Scientist: The target is a RelE/StbE family addiction module toxin from Helicobacter, possibly just one domain of it.

Target sequence: MKVQNQRVFLELKKLCQMTSLFKRMLKSLNPQDLSKLKIMIRTILSGKQLPRNYAKHPLKSQATYLDCHVRPDLVLIYRHDNSGLLLVDLGKHNKVFKK

Starting nanobody, numbered sequentially along the chain: QVQLVESGGGPVEAGGSLRLSCAASGRISNNYIMAWFRQAPGKEREFLSVLSWAVGILSIADSVKGRFTMSRDPAKITVYLQMNGLKPEDTAVYYCAARRMGGDDDVDFDDSWSDWGQGTQVTVSS

Predicted structure:
């Protein structure tokens, strides 16, 4: 895994929880998408860019899951509740939404 | 550039509860991240919980999950640590810390906490 991906992982570990799936996708993310992900997470944590419930797909049947586009073809799935922030999945639209 | 003052510590019996407060002076904005730490004598400082000023709780350490909760009150510019079911091993100095999440084009998830309170002592007797 590249040094920058490991740095982002260690920082995120201090700020939230992550599923095994998200961790695996993070490890393989290219530098440009890694930078966009960092910006999106910062935006989520500061409350400035809130995704609406995007999912009209299989994930919408699971309560409290949210999605946002890190870029047009890169989707982050997460949840935020009284237990904290959980990063769930990261990937292309058709893979994230089970097509 | 935020000054933090913890309060609410003191002696408490095992099984009891305390609520610690961390009052912030100066400007708090939605890009601030707040955390609680503690340090027992002879031990390393321990992370307990972290909260985004804008969106609320982000994570709680497994060692205190279910017993401790963190919250904020924007009107009083204060974060809290509610501690229930206290045990003698919870005896420590409790610290509030703050940092800003990243500047302009620098995505800085830096683990440096820039602002710290002086701490408040919690002593749990059996």
């Amino acid at each position: 895994m590249k040094v920058q991906n490991q740095r982002v992982f260690l920082e995120l570990k201090k700020l939230c929880q992550m599923t095994s799936l998200f961790k695996r996708m993070l490890k393989s993310l290219n530098p440009q998408d890694l930078s966009k992900l960092k910006i999106m997470i910062r935006t989520i944590l500061s409350g400035k860019q809130l995704p609406r419930n995007y999912a009209k797909h299989p994930l919408k049947s699971q309560a409290t899951y949210l999605d946002c586009h890190v870029r047009p073809d890169l989707v982050l799935i997460y949840r935020h509740d009284n237990s904290g922030l959980l990063l769930v999945d990261l990937g292309k639209h058709n893979k994230v939404f089970k097509k | 550039q935020v000054q933090l003052v913890e309060s609410g510590g003191g002696p408490v019996e095992a099984g009891g509860s305390l609520r610690l407060s961390c009052a912030a002076s100066g400007r708090i904005s939605n890009n601030y991240i707040m955390a609680w730490f503690r340090q027992a004598p002879g031990k390393e400082r321990e992370f307990l919980s972290v909260l985004s000023w804008a969106v609320g709780i982000l994570s709680i350490a497994d060692s205190v999950k279910g017993r401790f909760t963190m919250s904020r009150d924007p009107a009083k510019i204060t974060v809290y640590l509610q501690m229930n079911g206290l045990k003698p091993e919870d005896t420590a100095v409790y610290y509030c810390a703050a940092r800003r999440m990243g500047g302009d084009d620098d995505v800085d998830f830096d683990d440096s906490w820039s602002d710290w309170g002086q701490g408040t002592q919690v002593t749990v007797s059996s």

Where is the site?

Colleague: It spans the target's helical stretches around Leu15 and Leu45, strand residues His80 and Leu85, and nearby loops. The nanobody meets it with CDR2 and CDR3. All structures and binding outcomes here are computed, not measured.

Scientist: What does Val55Thr + Ile57Met + Asp110Asn do to the binder?

Colleague: Predicted affinity falls sharply, and the mutant has no reliable pose. In the starting design, Val55 rests on target Leu45 and His80, Ile57 lies against Asn82, and Asp110 has no stable contact. A polar threonine may suit Leu45 poorly, but the three swaps cannot be separated.

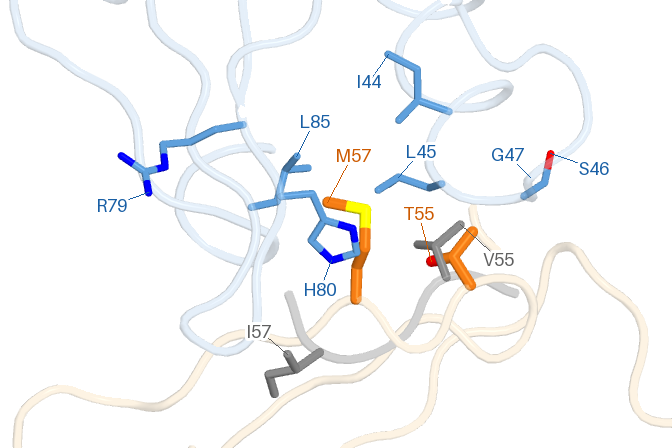
Val55Thr and Ile57Met overlaid on the earlier pose near target Leu45 and His80, with old side chains gray, new ones orange and target residues blue. In every panel, a dashed line is a polar contact in that particular model; only those that persist from model to model count as bonds in the text.

Scientist: And Val50Arg + Ile57Leu + Val107Met?

Colleague: Predicted affinity decreases. Arg50 keeps valine's contact with target Leu15 and adds a hydrogen bond to the Lys14 backbone. Leu57 still bonds to His80 through its backbone but moves from Asn82 to Ser83 and Gly84. Met107 loses valine's hold on Lys38 and Arg42, which may outweigh the gains.

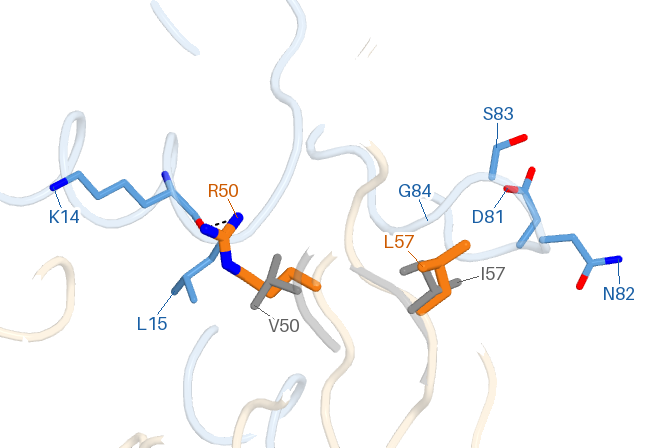
Val50Arg and Ile57Leu with target Lys14, Leu15 and Asn82 through Gly84.

Scientist: What about Met101Ala in CDR3?

Colleague: Predicted affinity falls steeply. Methionine covers target Leu45 and Ser46, whereas alanine only grazes Arg42 and Leu45. The pose shifts and binder Val55 also leaves Leu45, so the long nonpolar side chain probably helps seat both loops.

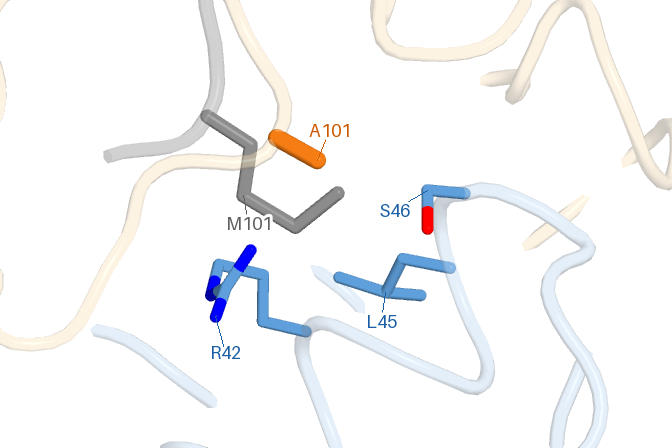
Met101Ala with target Arg42, Leu45 and Ser46.

Scientist: How does Val50Pro + Val55Phe + Gly56Ala fare?

Colleague: There is a large decrease in predicted affinity, and the placement becomes uncertain. The valines originally touch target Leu15, Leu45 and His80, while Gly56 skims His80. Proline restricts the backbone and the other swaps add bulk, so any of them might distort CDR2.

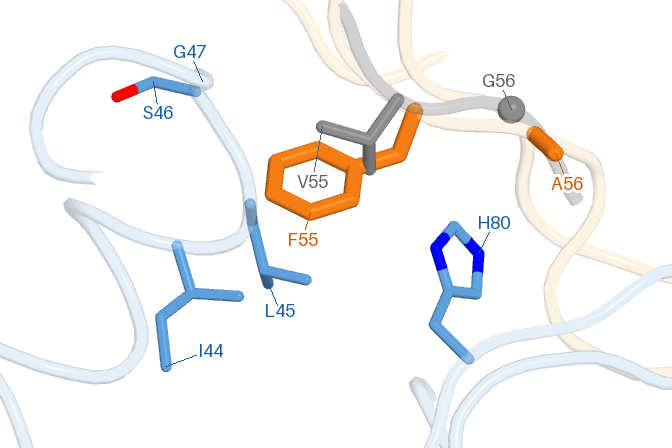
Val55Phe and Gly56Ala overlaid on the earlier pose near target Leu45 and His80.

Scientist: And Leu58Ser + Val107Arg + Asp111Asn?

Colleague: Predicted affinity falls heavily, with no trustworthy pose. Serine removes the hydrophobic side chain lying on target Leu45 and Leu85, arginine replaces the valine beside Lys38 and Arg42, and asparagine lacks the charge that pairs with Lys14. Each could contribute.

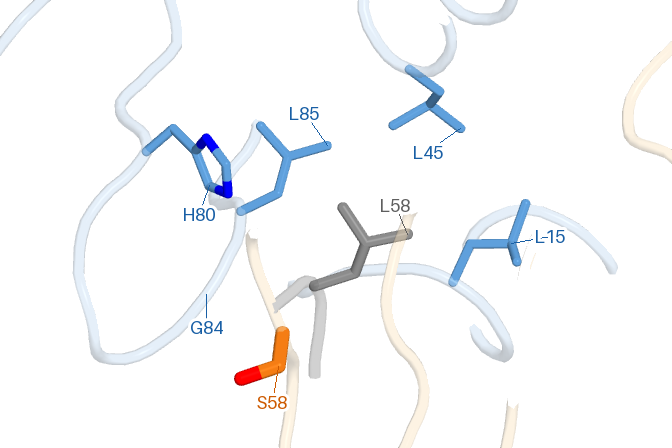
Leu58Ser overlaid on the earlier pose near target Leu45 and Leu85.

Scientist: What does Val107Arg do alone?

Colleague: Predicted affinity decreases, though less than in the triple mutant. Arginine holds no lasting contact where valine meets target Lys38 and Arg42. Their nonpolar stems plausibly suit a branched hydrophobic residue, while their charges would repel arginine.

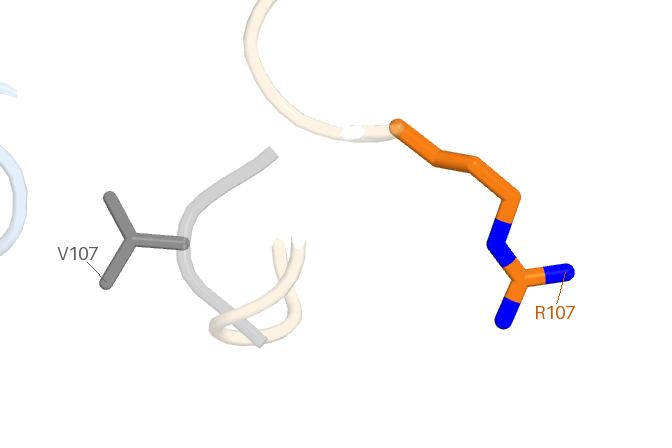
Val107Arg, with the old binder overlaid on the new pose and no target residue near enough to draw.

Scientist: What about Ser52Thr in CDR2?

Colleague: Predicted affinity falls a long way. Both residues hydrogen-bond to the backbone of target Leu45, and threonine also presses against that residue. The contacts do not explain the loss, though the extra methyl may crowd a tight spot.

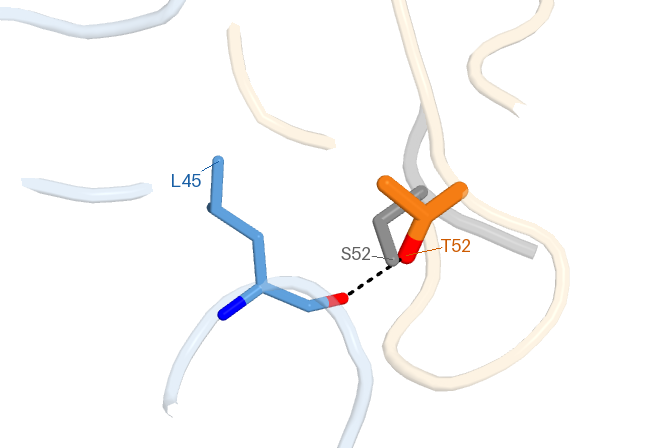
Ser52Thr with target Leu45.

Scientist: And Asp111Ile?

Colleague: Predicted affinity is essentially unchanged, so the starting design remains the current lead. Aspartate forms a salt bridge with target Lys14 but sits near the like-charged Glu11. Isoleucine instead touches Leu15 and bonds to Glu11 through its backbone. Elsewhere, binder Phe109 gains contact with Leu12 and Arg99 loses its salt bridge to Glu11. The trades seem to cancel.

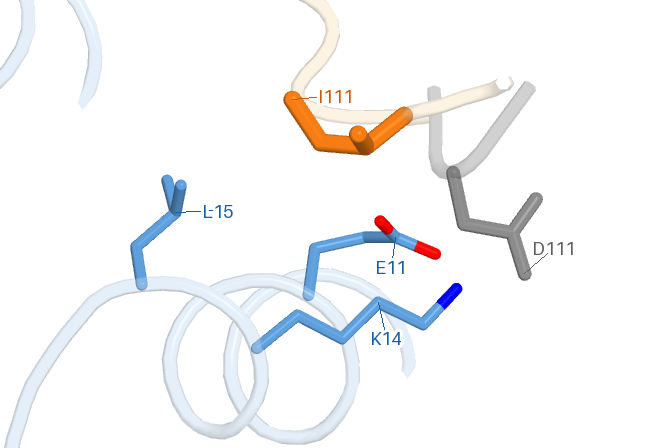
Asp111Ile with target Glu11, Lys14 and Leu15.

Scientist: What happens with Val107Ala?

Colleague: Predicted affinity decreases. Valine's contacts with target Lys38 and Arg42 disappear, probably because alanine is too short. Charge therefore cannot be the whole story at this position.

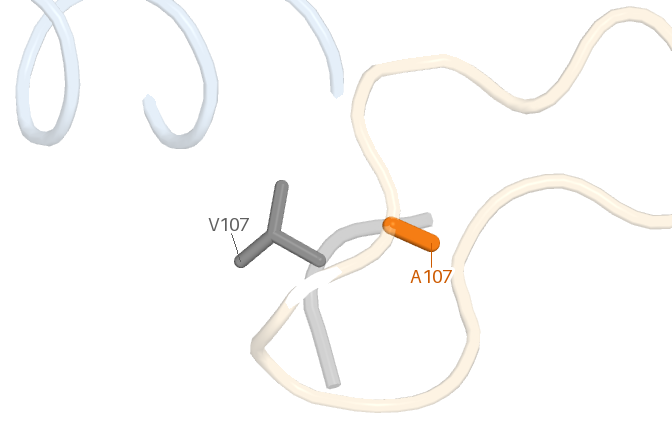
Val107Ala, with the old binder overlaid on the new pose and no target residue within drawing range.

Scientist: And Ile57Gln?

Colleague: Predicted affinity falls sharply, leaving no dependable pose. Isoleucine lies against target Asn82 while its backbone bonds to His80. Glutamine could make that same bond, which suggests that the nonpolar side chain helps hold this part of CDR2 in place.

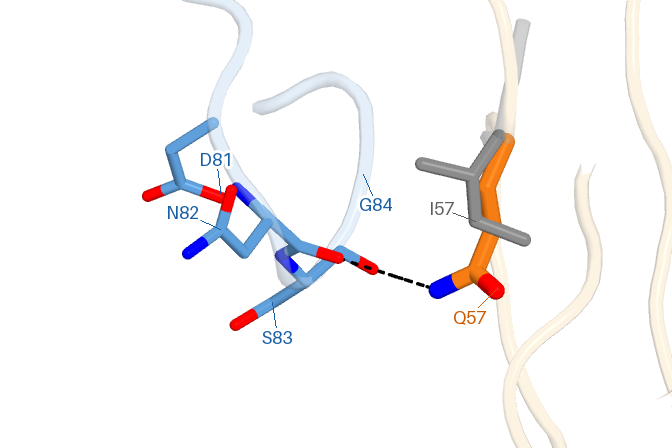
Ile57Gln with the target loop from Asp81 to Gly84.

Scientist: What about Ser59Arg?

Colleague: Predicted affinity rises, and this mutant becomes the current lead. Serine only brushes target Leu15, Cys16 and Gly84. Arginine lies along Leu15 and Cys16 and hydrogen-bonds to the Lys13 backbone. Its length and positive tip probably suit the end of this helix, where backbone carbonyls tend to be exposed.

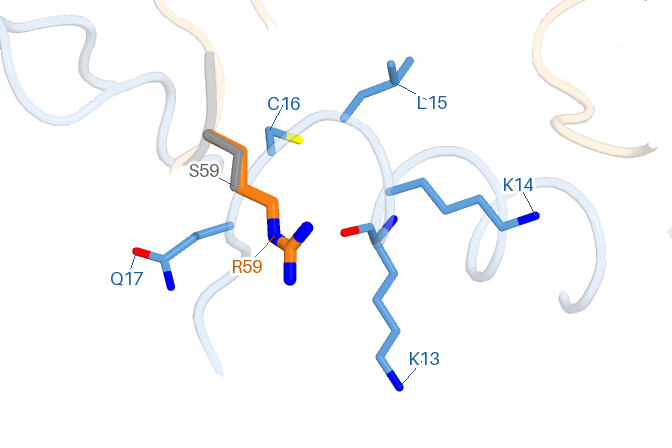
Ser59Arg with target Lys13, Leu15 and Cys16.

Scientist: From there, what does Ser52Arg + Arg59His + Asp104Ser do?

Colleague: Predicted affinity decreases greatly, and no convincing pose emerges. A bulky arginine replaces the serine bonded to target Leu45, and histidine lacks the reach that Arg59 uses to meet Lys13. Asp104 has no stable contact in the current lead. The first two swaps are likelier causes, but neither is isolated.

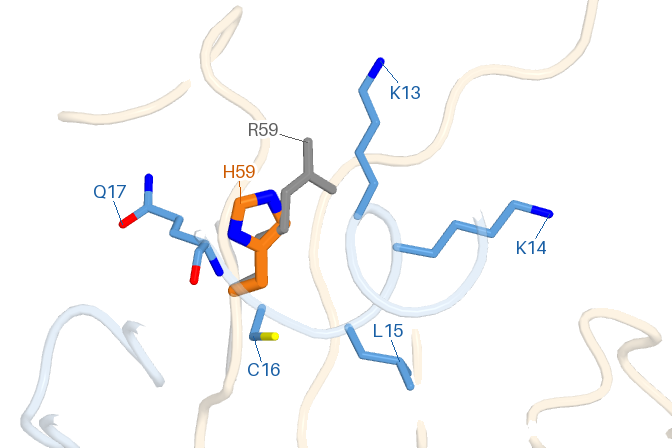
Arg59His with target Lys13, Leu15 and Cys16.

Scientist: And Ile33Leu + Leu58Ile + Gly102Ala?

Colleague: The fall in predicted affinity is large. Position 33 in CDR1 loses a faint contact with target Leu15, and position 102 still just grazes Arg42. Ile58 keeps its contact with Leu45 and its backbone bond to Leu85, but stops packing against Leu85. Branching closer to the backbone may fit badly, though the other swaps could matter too.

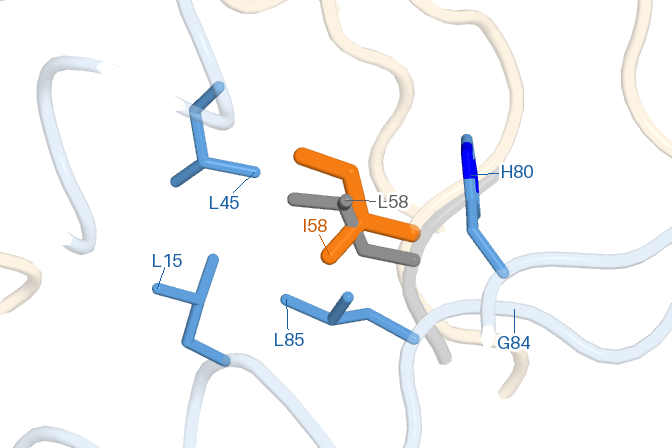
Leu58Ile with target Leu45 and Leu85.

Scientist: How about Val55Ile + Val107Leu + Asp110Leu?

Colleague: Predicted affinity increases, and all three swaps join Arg59 in the current lead. Ile55 adds target Ile44 to its contacts with Leu45 and His80. Leu107 rests on Lys38, which valine only brushes in the previous lead. Position 110 trades a faint touch on Lys14 for one on Glu11, and binder Asp105 gains a backbone bond to Lys38. Fuller hydrophobic packing is a plausible reason, but no single swap can take the credit.

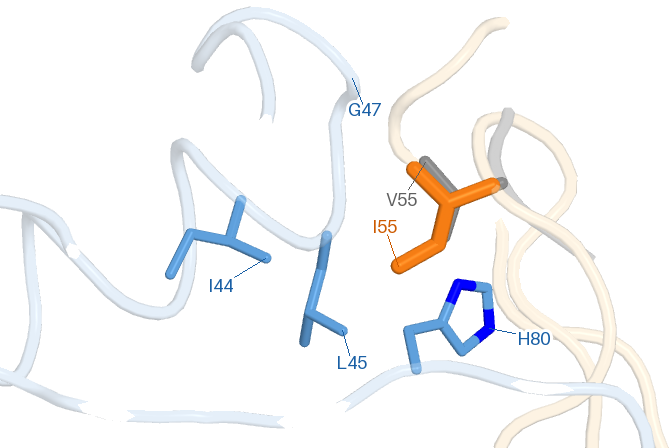
Val55Ile with target Ile44, Leu45 and His80.

Scientist: What does Leu58Phe do?

Colleague: Predicted affinity falls steeply. The ring keeps contact with target Leu45 and the backbone bond to Leu85 survives, but its other packing moves from Leu85 to Leu15. Despite some new contacts nearby, binder Val50 loses Leu15 and Ile55 loses Ile44. Phenylalanine seems to displace its neighbours from a space that leucine fits.

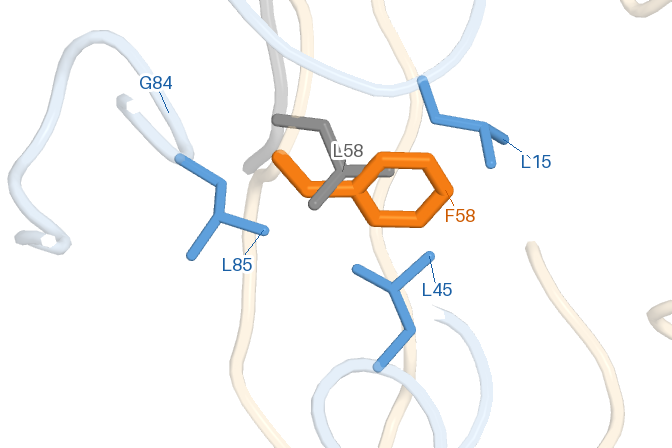
Leu58Phe with target Leu15, Leu45 and Leu85.

Scientist: And Val50Leu?

Colleague: Predicted affinity rises, making this the current lead. Like valine, leucine rests on target Leu15. Binder Arg59 now also touches Lys14, framework Lys65 hydrogen-bonds to Gln17, and the Met101 backbone bonds to Arg42, while Asp105 loses its bond to Lys38. The longer side chain may settle the whole interface more snugly.

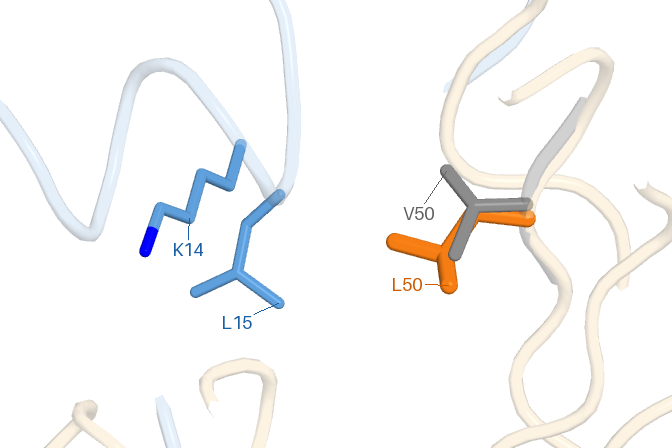
Val50Leu with target Lys14 and Leu15.

Scientist: Which design comes out best overall?

Colleague: That one, carrying Val50Leu + Val55Ile + Ser59Arg + Val107Leu + Asp110Leu. Its predicted affinity is far above the start's, and its interface is modelled with confidence.

Final sequence: QVQLVESGGGPVEAGGSLRLSCAASGRISNNYIMAWFRQAPGKEREFLSLLSWAIGILRIADSVKGRFTMSRDPAKITVYLQMNGLKPEDTAVYYCAARRMGGDDDLDFLDSWSDWGQGTQVTVSS

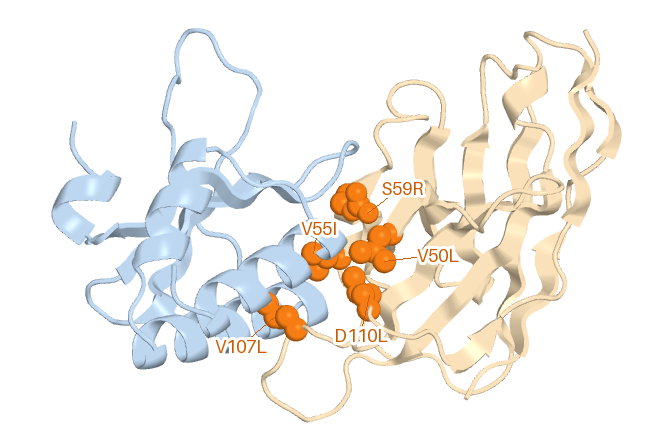
The final complex, with the target pale blue, the binder pale orange and side chains that differ from the start as orange spheres.

Scientist: So what does this target want from a binder?

Colleague: The predictions favor closely fitted aliphatic side chains. Binder Leu50 covers target Leu15, while Ile55, Leu58 and Met101 gather around Leu45. Ile57 and Leu58 also make backbone bonds to His80 and Leu85. In the final model, Leu107 nestles between the helices, against Leu12, Leu15, Ile41 and the stems of Lys38 and Arg42, and Leu110 lies on Lys14 and Leu15.

Polar contacts complete the fit. Position 52 favors a small serine bonded to the target's Leu45 backbone, and 59 a long arginine, which ends up bonded to the Lys14 backbone. Binder Asp104, Asp106 and Asp111 pair with Arg42, Lys38 and Lys14 respectively, although 111 tolerates isoleucine.

The predictions argue against extra bulk at 52, glutamine at 57, an aromatic ring at 58, alanine at 101, and alanine or arginine at 107. Keeping a hydrogen bond is not enough when the side chain's shape no longer fits.